Nanobody design against a DUF3284 protein from Jeotgalibacillus

A phenylalanine on a helix of the target, surrounded by methionines and other nonpolar side chains, was the most distinctive residue of this site. Arginines bordered the patch, and strands and loops lay alongside it. The target was a DUF3284 domain-containing protein from Jeotgalibacillus, possibly just one domain of it, and the binder was a 122-residue nanobody. All structures and rankings here came from prediction, with no affinity ever measured.

Target sequence: MGALNQTMVIERPIETVFNETIQMEKSPEIMDQVISVKKLTEGPIGEGTRYEEVRDLGGRKVQSELVVTEFEENQSYAVTSEQNGVKIKFRYTFREEGQNSTFVTFDGTITTEGFARSLFKGMIVRMISKEELFHLQKLKKYIESRTEDTHDENND

Starting nanobody: QVQLQESGGGSVQPGGSLTLSCAASGYISSYSIVGWFRQAPGKENEGVAAILYGSDITTYADSVKGRFTISRDNAKDTVYLRMNSLKPEDTAIYYCASLPIFVSLEDDYDYWGQGTQVTVSS

Modelled complex:
Amino acid sequence: MGALNQTMVIERPIETVFNETIQMEKSPEIMDQVISVKKLTEGPIGEGTRYEEVRDLGGRKVQSELVVTEFEENQSYAVTSEQNGVKIKFRYTFREEGQNSTFVTFDGTITTEGFARSLFKGMIVRMISKEELFHLQKLKKYIESRTEDTHDENND
Amino acid sequence: QVQLQESGGGSVQPGGSLTLSCAASGYISSYSIVGWFRQAPGKENEGVAAILYGSDITTYADSVKGRFTISRDNAKDTVYLRMNSLKPEDTAIYYCASLPIFVSLEDDYDYWGQGTQVTVSS
Repeated sequence: MGALNQTMVIERPIETVFNETIQMEKSPEIMDQVISVKKLTEGPIGEGTRYEEVRDLGGRKVQSELVVTEFEENQSYAVTSEQNGVKIKFRYTFREEGQNSTFVTFDGTITTEGFARSLFKGMIVRMISKEELFHLQKLKKYIESRTEDTHDENND
Repeated sequence: QVQLQESGGGSVQPGGSLTLSCAASGYISSYSIVGWFRQAPGKENEGVAAILYGSDITTYADSVKGRFTISRDNAKDTVYLRMNSLKPEDTAIYYCASLPIFVSLEDDYDYWGQGTQVTVSS
């Protein structure tokens, strides 16, 4: 399994983990290459929510639009971007591991279109995998450092 | 705006070597695919070798693995294709291309060079 298929146990209740994960505007605090994320749509976060993301990639700022394409509260969340013949979908799933622990999966799907980009799809996949290396570990560290650990049940 | 200029083409005998250069006049964003494509008379365009600009990630067509090496010199914004053990079937017009993966706030177009001829004996 490559970096686009990660799993992690985050030592927080599922509602906390889900609600923190969907806060895309906090991404600059989680991922070093993300400069900003701004919500473009009004209303609560859900399917169809759009964001403008700016990343620093090799000294250049690149912009993309992210669309929430899957949203099932405390179960799954996905964002998709499509530009320059490259479509990237990042999907999270959430499952209770215990009252204070959540099992999270992260899956990246990349598709390409057009002659040149399809010829080098494997290179594109490797590049994106490198950028997302340790994604769930960084998310875990972020969530556990900023939310309260609950002690409702000892050692459970 | 980026312009790509190929150089180093020419005629050699089978088994000979050539090095192609692709010089960029302009800034190539990181996470662009920069590489070489070729087209022989009457044949479809094919990818030869590519490097992910800003990294060491490279790829090669099976037909050139072990004979060709792609590299870059970041100080000169130049990508090289060293071609060893050349064969008559390597005869083609070789094109350099820069293909951004992400939209840059400054510029985000595919750029193609005009091509350079490589001829291996006839």

Numbering runs sequentially along each chain, without an antibody scheme. In the starting model, the nanobody's CDR1, CDR2 and framework covered the target's helical face around that phenylalanine, Phe120, while CDR3 reached across to the strands near Val62 and Gln63. Every swap was in the nanobody, and each mutant was made from and compared with the best design so far, called the reference.

Ile33Thr + Asp110Gly ranked lower than the starting design. In CDR1, Ile33 had rested against the target's Phe120, Met123 and Ile124, and in CDR3, Asp110 had formed a salt bridge with target Arg117. The mutant could not be placed with confidence, so its contacts were unknown. Putting a hydroxyl into a nonpolar patch and removing a charge pair were both plausible costs.

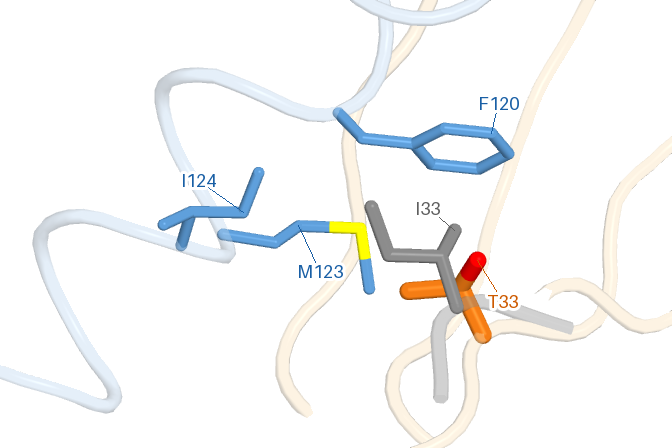
Ile33Thr beside Phe120, Met123 and Ile124, with the old side chain in gray, the new one in orange and the target's residues in blue. Throughout, dashed lines are the polar contacts of just the one model drawn; some don't hold up in repeat predictions, and the text doesn't count them.

Ser29Ala + Ile33Met + Phe102Gln came out about level with the reference. In CDR1, Ala29 settled against target Arg60, and Met33 kept the isoleucine's partners. In CDR3, Phe102 had lain among the target's Leu57, Val62, Ile88 and Met127. Glutamine kept only Val62 of these and traded a backbone hydrogen bond to target Asn84 for a bond to Ser64. That bond, with a new salt bridge from binder Asp108 to Arg60, may have offset the lost packing.

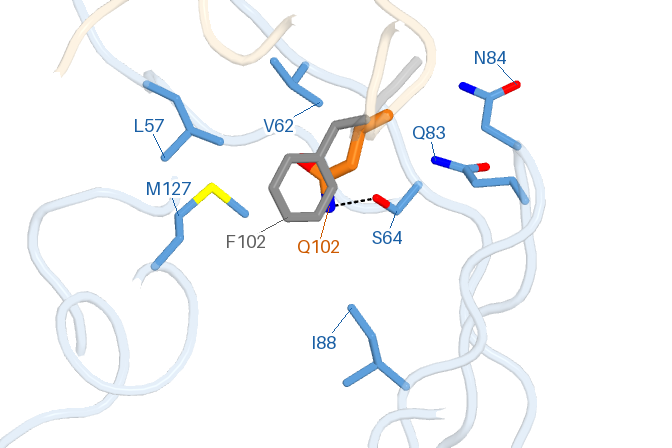
Phe102Gln among the target's Leu57, Val62, Ser64, Ile88 and Met127.

Ser29Ala + Asp110Asn left the ranking essentially unchanged. This time Ala29 found no lasting partner. Neutral Asn110 gave up the salt bridge to target Arg117 and only grazed Asn84, and the binder also lost some contact with the target's Leu119, Met123 and Arg126. The result suggested that the charge pair was dispensable in this setting.

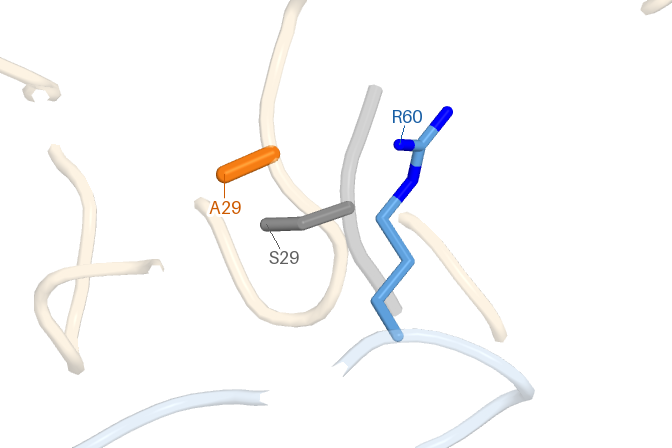
Ser29Ala near target Arg60.

Tyr27Lys + Leu99Ile also ranked alongside the reference. Tyr27 in CDR1 had leaned on target Arg60, whereas lysine, which shares arginine's charge, made no persistent contact. In CDR3, Ile99 kept the leucine's contact with target Ala116 and added Arg117. Binder Asp108 paired with Arg60, while binder Val103 lost its backbone bond to target Gln63 and gained contact with Asn84. Gains and losses apparently balanced.

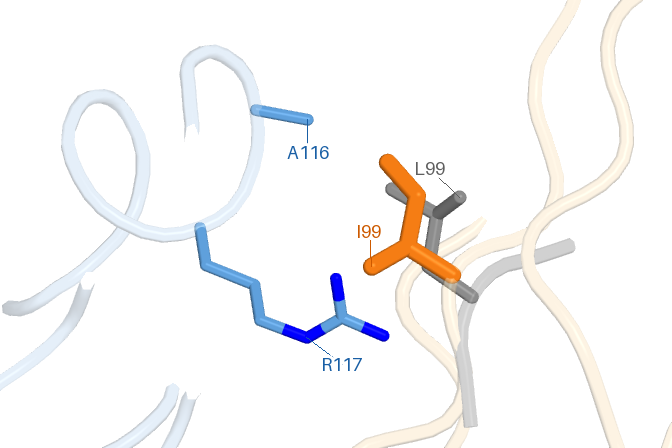
Leu99Ile next to the target's Ala116 and Arg117.

Leu52Met + Ile57Glu, both in CDR2, was predicted to improve binding. Met52 lay against the target's Met123 and Met127, as leucine had. Glu57 preserved the isoleucine's packing with target Met123 and Arg126 and added a salt bridge to that arginine, although binder Thr58 lost its backbone bond to it. Glutamate can offer both a short nonpolar stem and a complementary charge, which made it the likelier contributor, but neither swap was tested alone. This mutant became the reference.

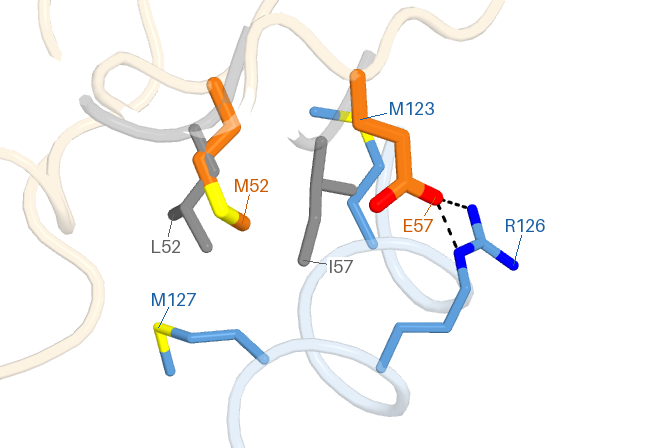
Ile57Glu and Leu52Met against the target's Met123, Arg126 and Met127.

Tyr31Phe + Met52Leu + Glu57Ile came out behind in the prediction. It restored the original CDR2, removing the salt bridge to target Arg126. In CDR1, Phe31 still touched the target's Leu57 and Met127, but lost the tyrosine's contact with Gly58 and its hydrogen bond to Glu131. Undoing the CDR2 swaps could have accounted for the drop, so little could be concluded about the missing hydroxyl.

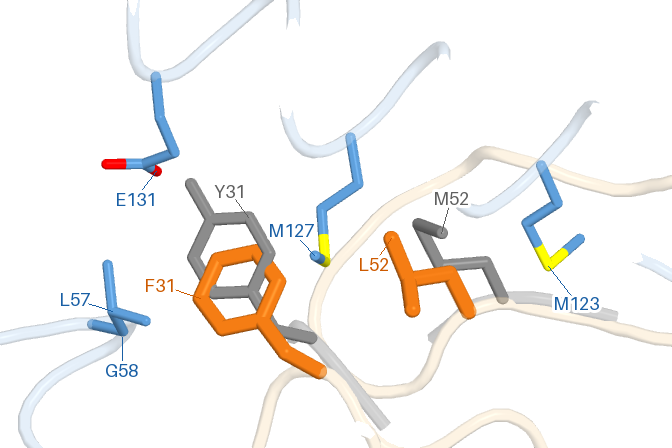
Tyr31Phe and Met52Leu with the target's Leu57, Gly58, Met123, Met127 and Glu131.

Tyr31Ser + Ser104Arg + Asp110Asn ranked far lower, and no reliable model of the complex emerged. Serine was probably too small to cover the target's Leu57 and Met127 as Tyr31 had. Ser104 in CDR3 had only brushed target Lys61 and Val62, and an arginine there would have brought positive charge near Lys61 and Arg60. Asp110Asn had been tolerated earlier, which cast more suspicion on the other swaps without separating them.

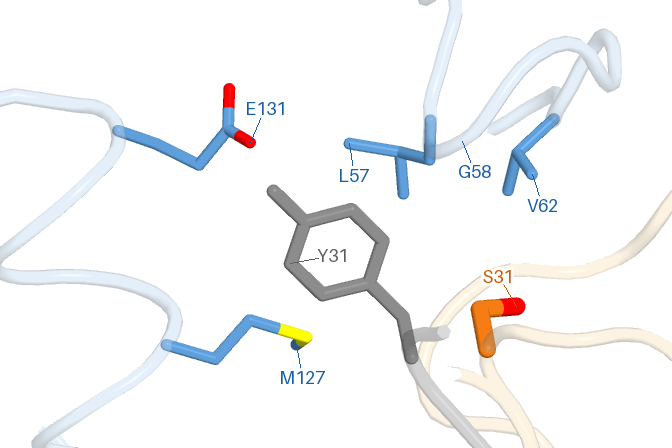
Tyr31Ser near the target's Leu57, Gly58, Met127 and Glu131.

Ile33Val + Val103Thr + Ser104Thr came out ahead in the prediction. The smaller Val33 kept target Phe120 and let go of Met123. In CDR3, Thr103 retained the backbone pairing with target Gln63, added a backbone bond to Gln83, and hydrogen-bonded through its side chain to Gln83 and Asn84. Threonine has nearly the shape of valine but carries a hydroxyl, which plausibly suited these amide neighbours. Thr104 made only glancing contacts, and binder Glu106 formed a salt bridge with target Arg60. The gain belonged to the swaps as a group, and all were carried into the new reference.

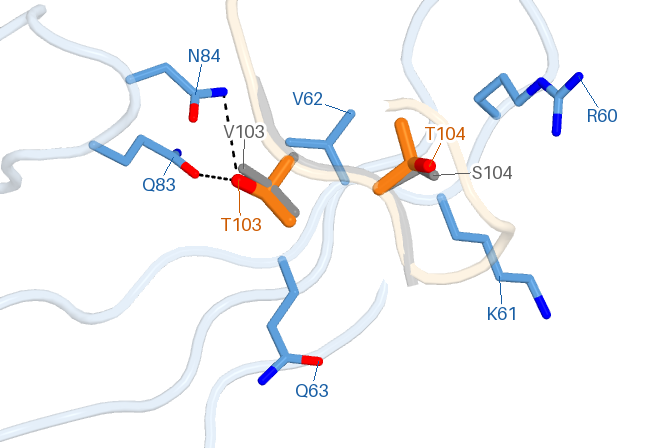
Val103Thr and Ser104Thr beside the target's Arg60, Lys61, Val62, Gln63, Gln83 and Asn84.

Tyr31Leu ranked higher. Leucine kept the tyrosine's contacts with the target's Leu57 and Met127, gained Arg60, and gave up Gly58 and Glu131, including the hydrogen bond. Because this swap stood alone, it showed that the bond to Glu131 was not required in the prediction. A compact aliphatic side chain seemed to fit this nonpolar spot better than a ring. The mutant took over as the reference.

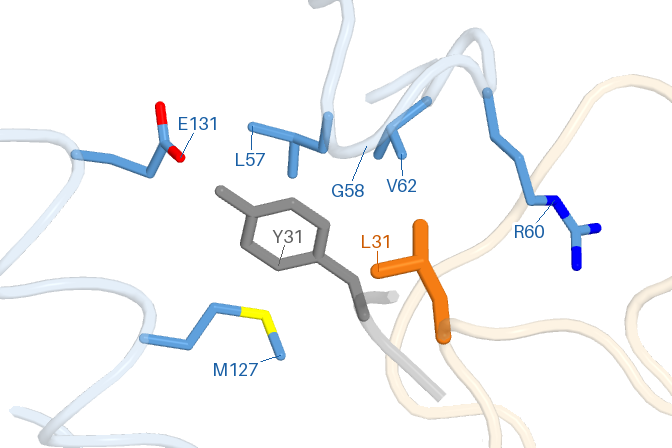
Tyr31Leu among the target's Leu57, Gly58, Arg60, Met127 and Glu131.

Leu99Tyr was predicted to impair binding. In the reference, Leu99 sat against the target's Arg117 and Phe120. Tyrosine kept both and reached Ala116 as well, but binder Leu31 lost touch with target Met127. The larger ring may have nudged the nanobody off its seat, gaining contact locally at the expense of CDR1.

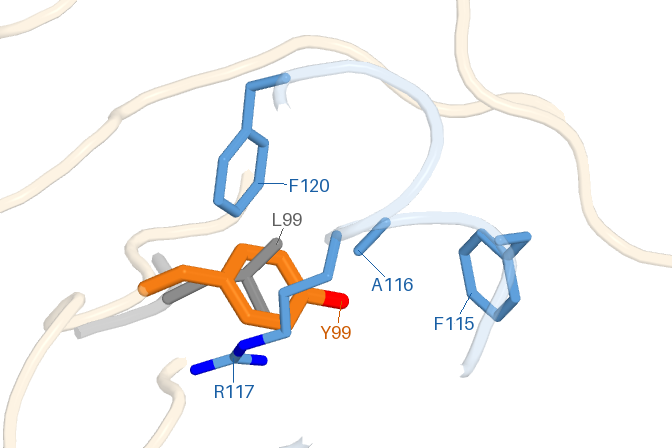
Leu99Tyr beside the target's Phe115, Ala116, Arg117 and Phe120.

Val33Trp fell far behind in the prediction. Tryptophan added target Met123 to the valine's contact with Phe120, and binder Thr59 gained a hydrogen bond to the backbone of target Leu119. However, the binder's Leu31, Ala50 and Ile101 came away from the target's Met127, Leu119 and Ile124, respectively. Since isoleucine and methionine had both been accommodated at this position, the bulky, rigid indole probably acted as a wedge in the middle of the interface.

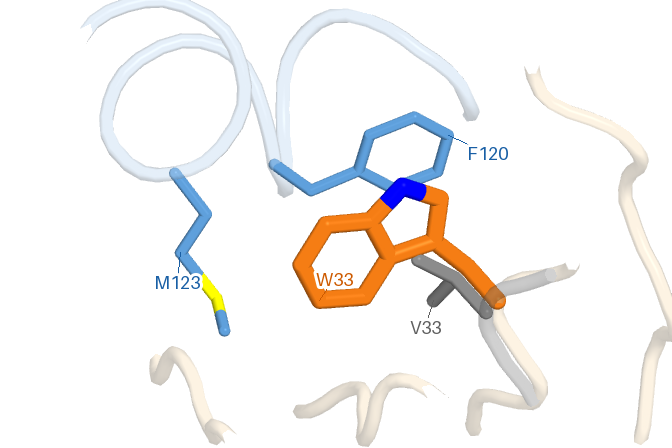
Val33Trp against the target's Phe120 and Met123.

Ser29Gly made no appreciable difference to predicted binding. In the reference, Ser29 touched and hydrogen-bonded to target Arg60, while glycine scarcely reached it. Together with the earlier mutants carrying alanine, this suggested that the serine side chain contributed little.

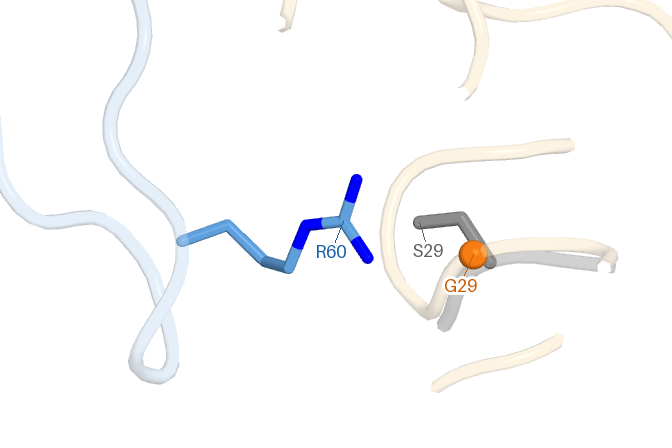
Ser29Gly next to target Arg60.

Val33Trp + Ile101His + Thr104Asp ranked far below the reference. Trp33 again met the target's Phe120 and Met123. In CDR3, His101 lost the isoleucine's packing with target Ile124 and Met127, and Asp104 lost the hydrogen bond that Thr104 made to target Arg60 in the reference. Both instead bonded through their backbones to target Asn84, suggesting a shifted loop, and the binder's Leu31 and Met52 also left Met127. The tryptophan had caused a large drop by itself, so the effect of the CDR3 swaps remained uncertain.

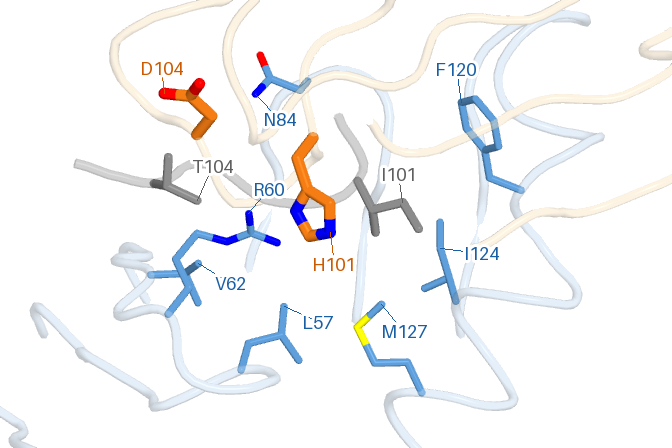
Ile101His and Thr104Asp with the target's Arg60, Asn84, Ile124 and Met127.

Ser29Thr + Ile101Glu + Phe102Trp was predicted to impair binding severely, and its placement on the target was too uncertain to read. Glutamate would have put a charge where Ile101 met the target's Ile124 and Met127. Tryptophan would have needed extra room where Phe102 met target Leu57, Val62 and Met127. Either seemed a likelier cause than the modest change at position 29, though none was isolated.

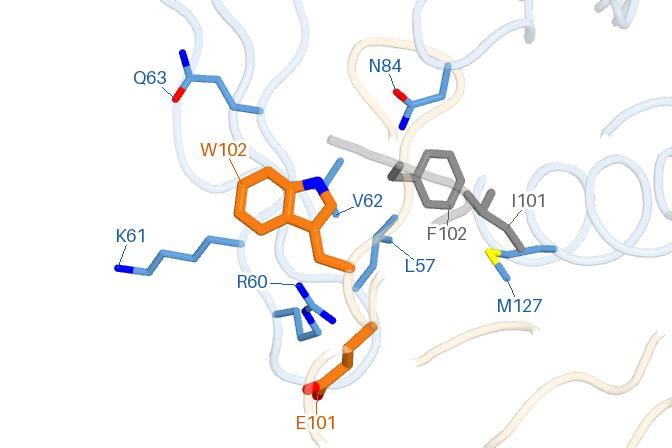
Phe102Trp and Ile101Glu, laid onto the reference pose, near the target's Leu57, Val62 and Met127.

Val33Ala + Leu99Phe came out behind the reference. Ala33 still touched target Phe120, and Phe99 contacted Ala116, Arg117 and Phe120, as tyrosine had. CDR3 picked up further contacts, including target Ile128, yet binder Leu31 again parted from target Met127. The resemblance to Leu99Tyr pointed toward ring bulk at position 99, although shrinking residue 33 may also have mattered.

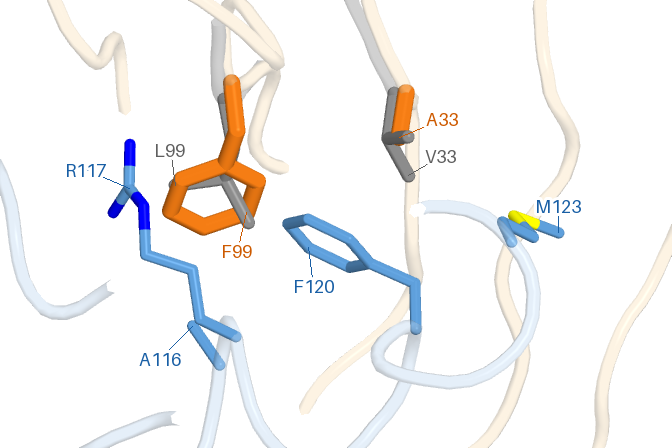
Leu99Phe and Val33Ala by the target's Ala116, Arg117, Phe120 and Met123.

Ser30Tyr + Leu99Tyr + Glu106Trp ranked much lower. In CDR1, Ser30 had skimmed the target's Gly58 and Arg60, and tyrosine found no stable partner. In CDR3, Trp106 was as marginal against Arg60 as the glutamate had been in the reference. Tyr99 again touched target Ala116, Arg117 and Phe120. The contacts did not explain why the drop exceeded that of Leu99Tyr alone.

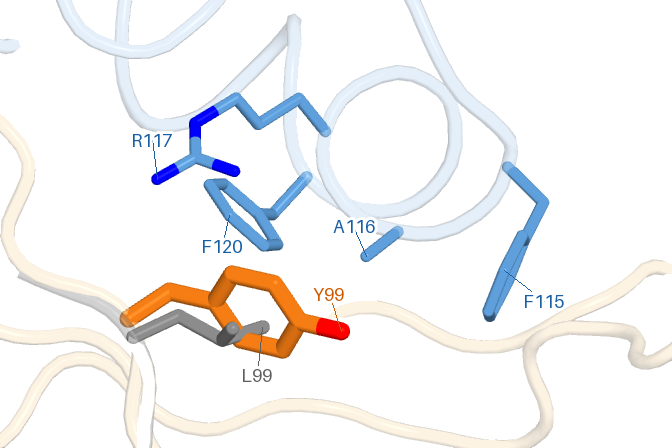
Leu99Tyr with the target's Phe115, Ala116, Arg117 and Phe120.

The best design overall was the reference established by Tyr31Leu, carrying Tyr31Leu + Ile33Val + Leu52Met + Ile57Glu + Val103Thr + Ser104Thr. It ranked far higher than the starting nanobody, and its interface was predicted with confidence.

Final nanobody: QVQLQESGGGSVQPGGSLTLSCAASGYISSLSVVGWFRQAPGKENEGVAAIMYGSDETTYADSVKGRFTISRDNAKDTVYLRMNSLKPEDTAIYYCASLPIFTTLEDDYDYWGQGTQVTVSS

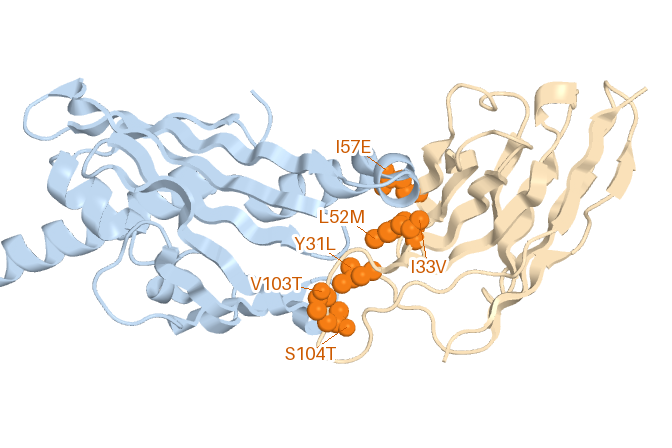
The whole final complex, with the target in pale blue, the nanobody in pale orange and the side chains that differ from the start as orange spheres.

Overall, the predictions favored close, moderately sized nonpolar cover for the target's Phe120, Met123, Ile124 and Met127 and the neighbouring Leu57. On the binder, that meant leucine at 31 and 99 and valine at 33, supported by Met52, Ile101 and Phe102, although a mutant with glutamine at 102 held level. Framework residues Phe37, Asn45 and Trp112, never varied, covered target Phe115. Around this core, the favored designs had polar partners for the target's polar groups: glutamate at 57 for Arg126, threonine at 103 for Gln83 with its backbone paired to Gln63, and threonine at 104 near Arg60. These swaps arrived in combinations, so their individual worth was less certain. The hydrogen bond to target Glu131, the salt bridge to Arg117 and the side chain of binder Ser29 each appeared expendable.

The predictions argued most clearly against tryptophan at binder position 33 and aromatic rings at 99. With weaker evidence, they also disfavored polar or charged residues at 33 and 101, serine at 31 and charge at 104. Added local contact was a poor guide, and several lower-ranked mutants gained it while loosening the binder's hold on target Met127.